The target is a bacterial protein with a flavodoxin-like domain, and its sequence is MKAAVVYYSRSGVTKKIAEKVQAKFNADMIFVEPEKAYKSFPGAIIRVIREKKGKKIPAPKEAPADFSAYDTVFIGFPVWAATIPDFLQEYIRQADLAGKRVIPFATAGNNGRDESLAALKALLPDSEITDYFYTSMVEKADADAWLEGIRE

The starting design, a 90-residue minibinder, is MSEPAKLLEKLLYGDIDEDEDIKKPLKKLAKSSKESRREFVRALFKVFRLLGVDSFEYDEGEEFDVDEYVELIKVLKKELKEHKEKKKKQ

The site on the target includes a helical stretch from F41 to K53 and a neighboring surface formed by R10 to T14, P78 to A82 and T107 to N111. The binder meets it with helix 3, helix 4 and the loop between them. All structures and outcomes here are computed predictions, not experimental measurements. Each variant is compared with the reference, the best design so far, which is initially the starting design.

The first variant, with the loop replacements D54->Q, E57->S and E62->D, ranks lower. E57 hydrogen-bonds to target T14 and T107 and, through its backbone, to V79; the short serine keeps none of these bonds. Q54 also loses backbone bonds to target A81 and A82, while D62 preserves the salt bridge to target R10. Weaker anchoring of the loop is the likely cause.

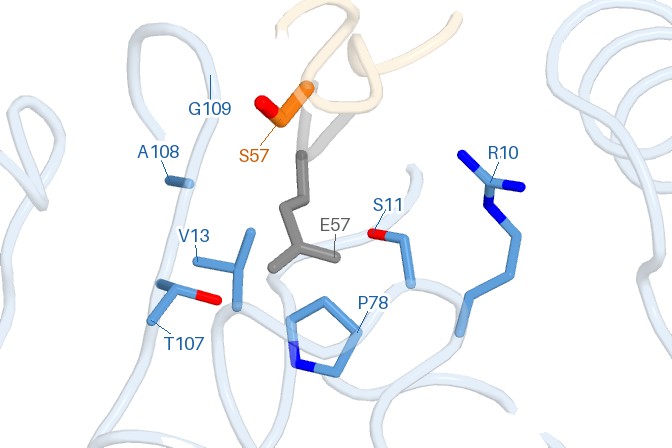
E57->S near target V13, P78 and T107, with the old side chain in gray, the new one in orange and target residues in blue. These views use one predicted model apiece and draw its polar contacts as dashes; the text counts only contacts that most of the models share.

Together, E62->M, Y69->E and L72->E are strongly disfavored, and the calculation cannot place the binder reliably. In the reference, Y69 and L72 of helix 4 cover target F41, P42, I45 and I46. Burying carboxylates against such nonpolar residues is probably costly, though methionine also removes the charge that paired with target R10.

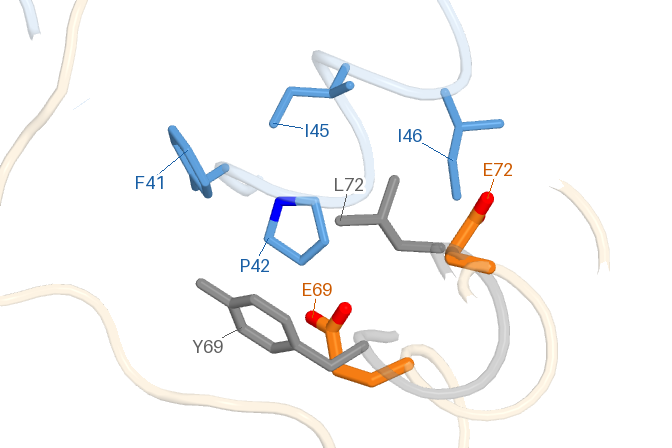
L72->E and Y69->E, laid onto the earlier design's pose, beside target F41, P42, I45 and I46.

The combination F45->K, V53->F and K84->E is predicted to be neutral. In helix 3, lysine gives up the contacts of F45 with target F41, G109 and N110. The larger F53 in the loop keeps target I49 and also reaches A81, so gains may offset losses. Position 84 has no lasting contact in either form.

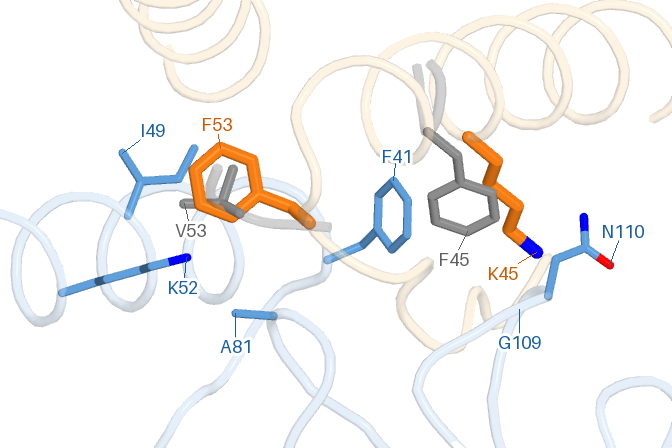
V53->F and F45->K with target F41, I49, A81, G109 and N110.

Y58->W leaves the ranking essentially unchanged. Either ring at this loop position lies against target F41, and the larger one finds no new partner.

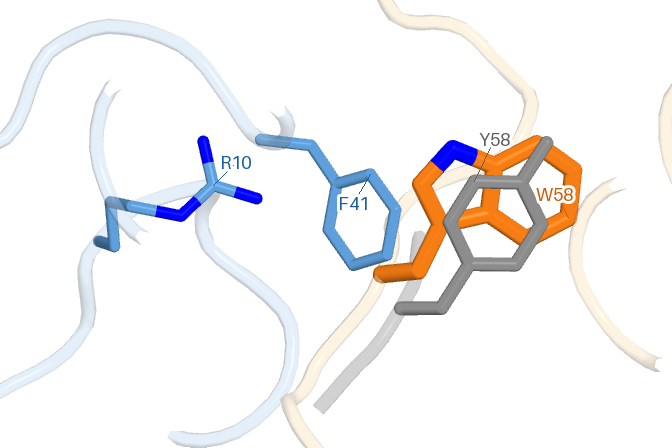
Y58->W beside target R10 and F41.

E62->S is also predicted to be neutral. Serine loses the salt bridge to target R10 and a hydrogen bond to the backbone of target F41. These appear dispensable, perhaps because polar contacts exposed to water often yield little net energy.

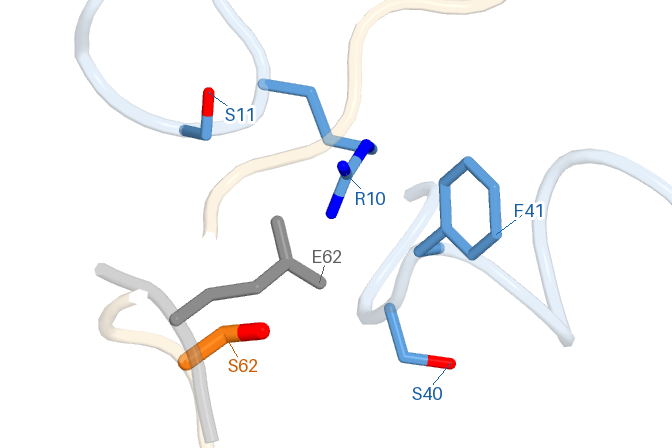
E62->S near target R10, S11, S40 and F41.

The calculation favors F45->W, S55->G and Y69->F, and this variant becomes the reference. W45 lies against target G109 and N110 but no longer meets F41. G55 keeps the backbone bond to target A81 while shedding the serine's contacts with N111, which binder D54 now touches. F69 covers target F41 and P42 as tyrosine did. The contacts offer no clear explanation, and no single replacement can be credited.

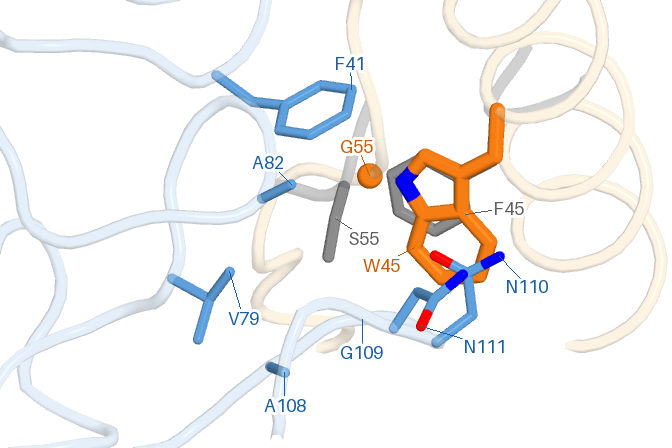
S55->G and F45->W with target F41, A82, G109, N110 and N111.

With Y58->R, E71->K and L72->A, the design ranks far lower. Arginine abandons target F41, and the small alanine no longer reaches target I45. In helix 4, E71 touched target I46 and paired with R50, whereas K71 sits near the like charge of target K39. Lost nonpolar contact and repulsion may both contribute.

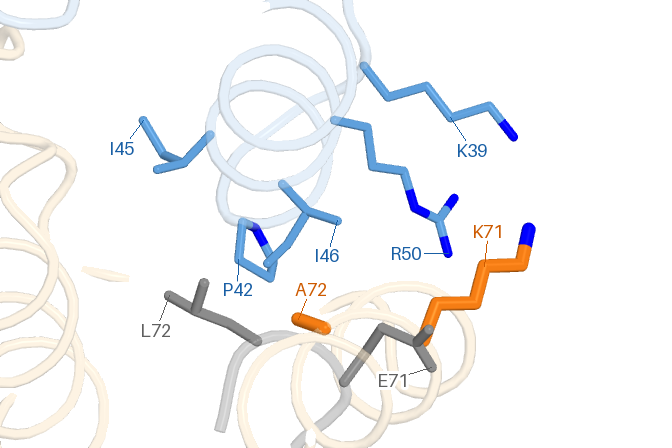
L72->A and E71->K among target K39, P42, I45, I46 and R50.

R49->A, in helix 3, makes no appreciable difference to the ranking. The arginine only grazes target N110 and N111, so trimming it appears to sacrifice little.

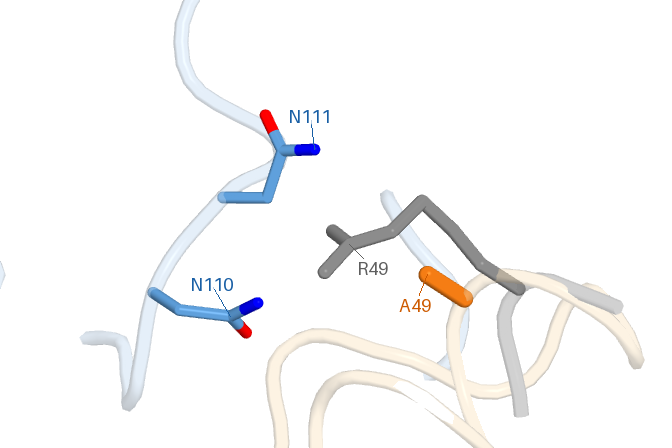
R49->A near target N110 and N111.

The loop replacements F56->Y, E57->Q and Y58->F are disfavored. Both aromatic positions retain most or all of their partners. Q57, however, loses the hydrogen bonds to target T14, T107 and V79, bonding instead to target R10 and A108. A carboxylate accepts bonds well from threonine hydroxyls, which may explain the result, although the new hydroxyl on Y56 could also be unwelcome in nonpolar surroundings.

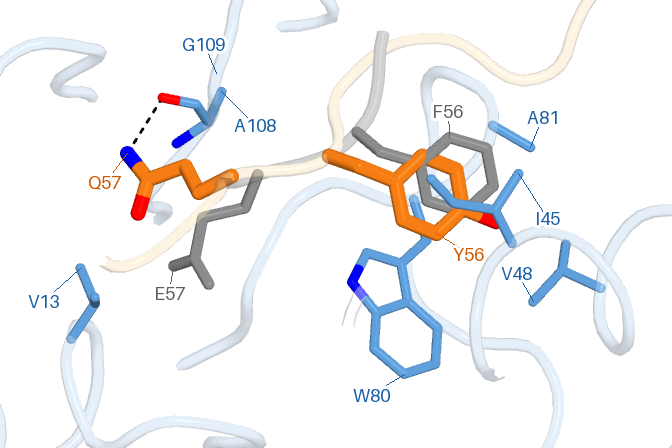
E57->Q and F56->Y with target V13, I45, V48, W80, A108 and G109.

F48->L, in helix 3, is predicted to be beneficial and is carried into the reference. Leucine touches target I45 just as phenylalanine did, and nearby binder L44 now reaches target F41. The smaller side chain may let the helix settle more snugly against this nonpolar surface.

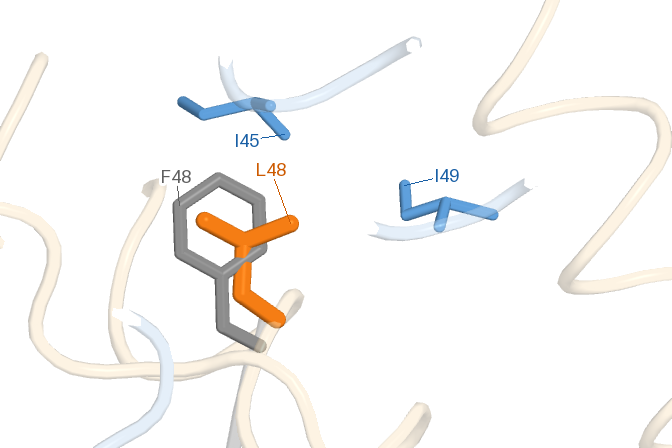
F48->L beside target I45 and I49.

A variant carrying F56->I, F69->E and E71->G ranks lower. I56 keeps most of the phenylalanine's neighbors but loses target A81. E69 loses target F41, and G71 hardly reaches target I46. Thinner nonpolar coverage is a plausible cause, and glycine may also destabilize helix 4.

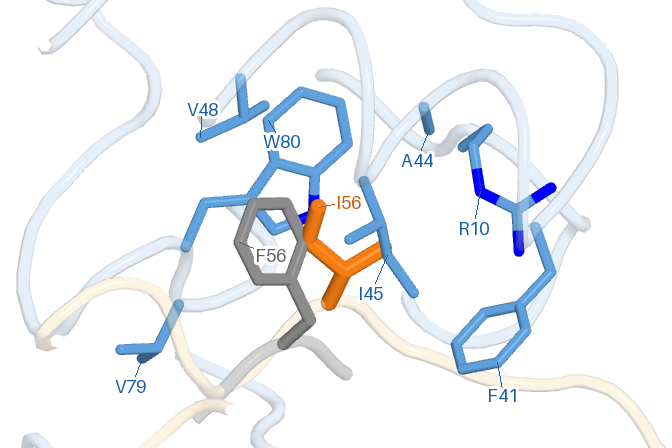
F56->I among target F41, A44, I45, V48 and W80.

The charge reversal E18->K has a neutral predicted effect. This fits its location in a binder loop where neither side chain holds a contact with the target.

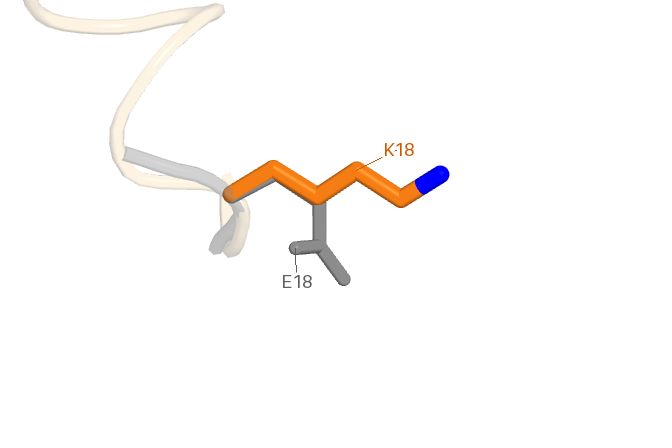
E18->K, with no target residue close enough to be drawn.

E35->K, D54->G and G61->D together rank higher and give the next reference. Positions 35 and 61 make no lasting target contact before or after. G54 gives up the aspartate's bonds to target A81, A82 and N111, but the backbone of neighboring G55 now bonds to these residues, and binder R38 and W45 reach target M137. Glycine's flexibility may let the loop reseat itself, though its effect is not isolated.

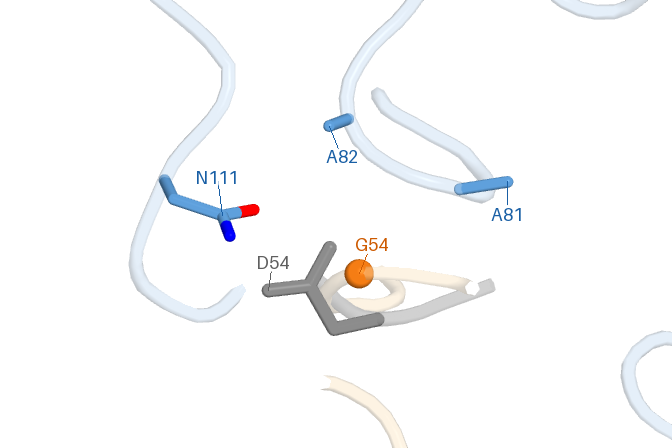
D54->G beside target A81, A82 and N111.

The calculation strongly disfavors R42->H, L72->I and L76->K. Position 42 in helix 3 only brushes target M137 and V138 in either form, and I72 keeps the leucine's partners. K76 loses a slight contact with target I49, while binder L44 leaves target F41 and G55 loses its bonds to target A81 and A82. The local changes hardly explain so large a drop; a branched isoleucine and a new charge may disturb how helix 4 sits.

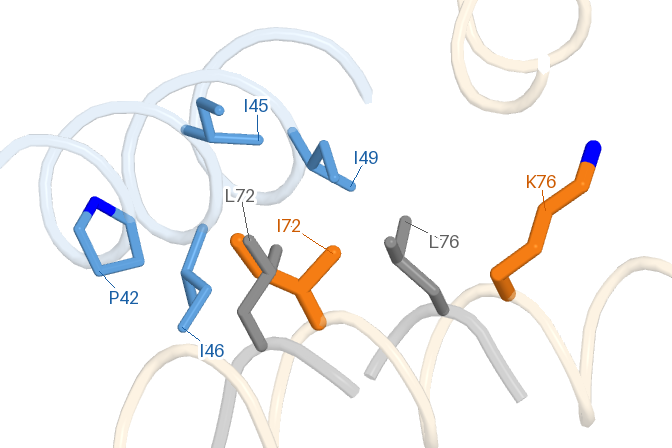
L72->I and L76->K with target P42, I45, I46 and I49.

L44->A, L48->I and G55->H are predicted to be strongly deleterious, and the binder shifts on the target. A44 no longer reaches target F41, although I48 touches both F41 and I45. H55 bonds through its backbone to target V79 and W80 instead of A81, A82 and N111, and binder W45 leaves target G109 and N110. The bulky histidine may force the loop out of register, with the shortened residue 44 adding to the cost.

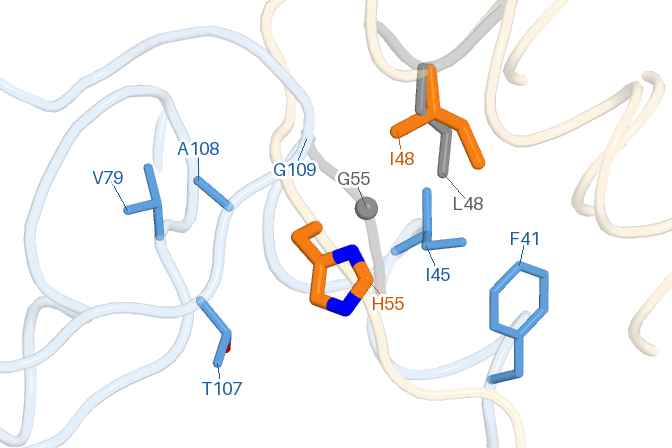
G55->H and L48->I, with the old binder laid onto the new pose, near target F41, I45, V79, T107 and A108.

On its own, W45->Q ranks lower. Glutamine still touches target G109 and makes a backbone bond to N110, but contact with target M137 is lost, both here and at binder R38. The broad indole seems to cover this surface better. The earlier tolerance of lysine here came in a different reference, with other replacements that may have compensated.

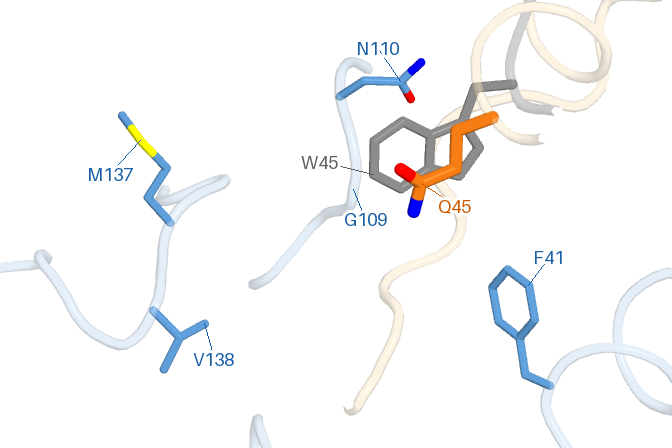
W45->Q with target G109, N110, M137 and V138.

E62->R is strongly disfavored. The salt bridge to target R10 disappears, the arginine just skims target S11, and binder R38 and W45 lose target M137. Since serine was tolerated in the starting design, the missing bridge is unlikely to be the whole cause. A long, positive side chain near target R10 probably adds repulsion.

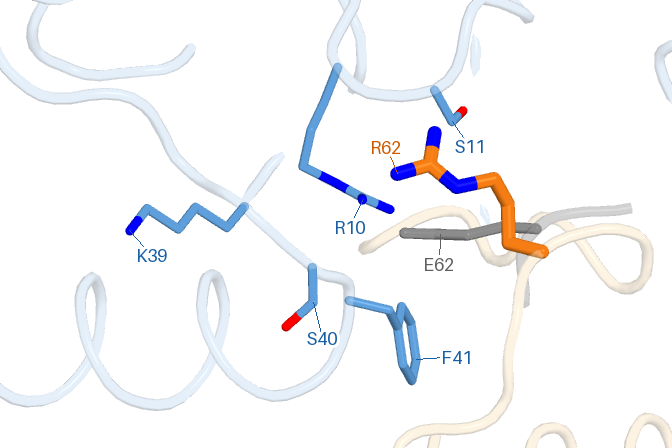
E62->R near target R10, S11, K39, S40 and F41.

The best design overall thus carries E35->K, F45->W, F48->L, D54->G, S55->G, G61->D and Y69->F. It ranks far above the starting design, and its interface is predicted with confidence. Its sequence is MSEPAKLLEKLLYGDIDEDEDIKKPLKKLAKSSKKSRREFVRALWKVLRLLGVGGFEYDEDEEFDVDEFVELIKVLKKELKEHKEKKKKQ

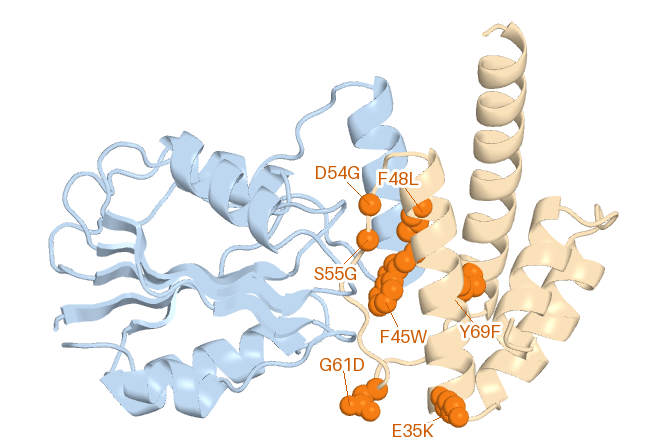
The final complex, with the target in pale blue, the binder in pale orange and side chains that differ from the start as orange spheres.

For this target, the predictions favor nonpolar coverage of target F41, P42, I45 and I46, supplied by binder V41, L44, L48, F56, F69 and L72 and an aromatic ring at 58. Single replacements support leucine over phenylalanine at 48, and tryptophan over glutamine at 45, facing target G109, N110 and M137. In the loop, the favored arrangement has glycines at 54 and 55, with backbone bonds to target A81, A82 and N111, and glutamate at 57 bonded to target T14 and T107. Binder E79 and E82 pair with target K53 at the edge, though they remain untested.

The clearest feature to avoid is arginine at 62, near target R10. Variants with several replacements also argue, less directly, against charged or shortened side chains on the nonpolar face, departures from L72 or E57, and bulk at 55. Binder positions 18 and 49 appear to leave room for change.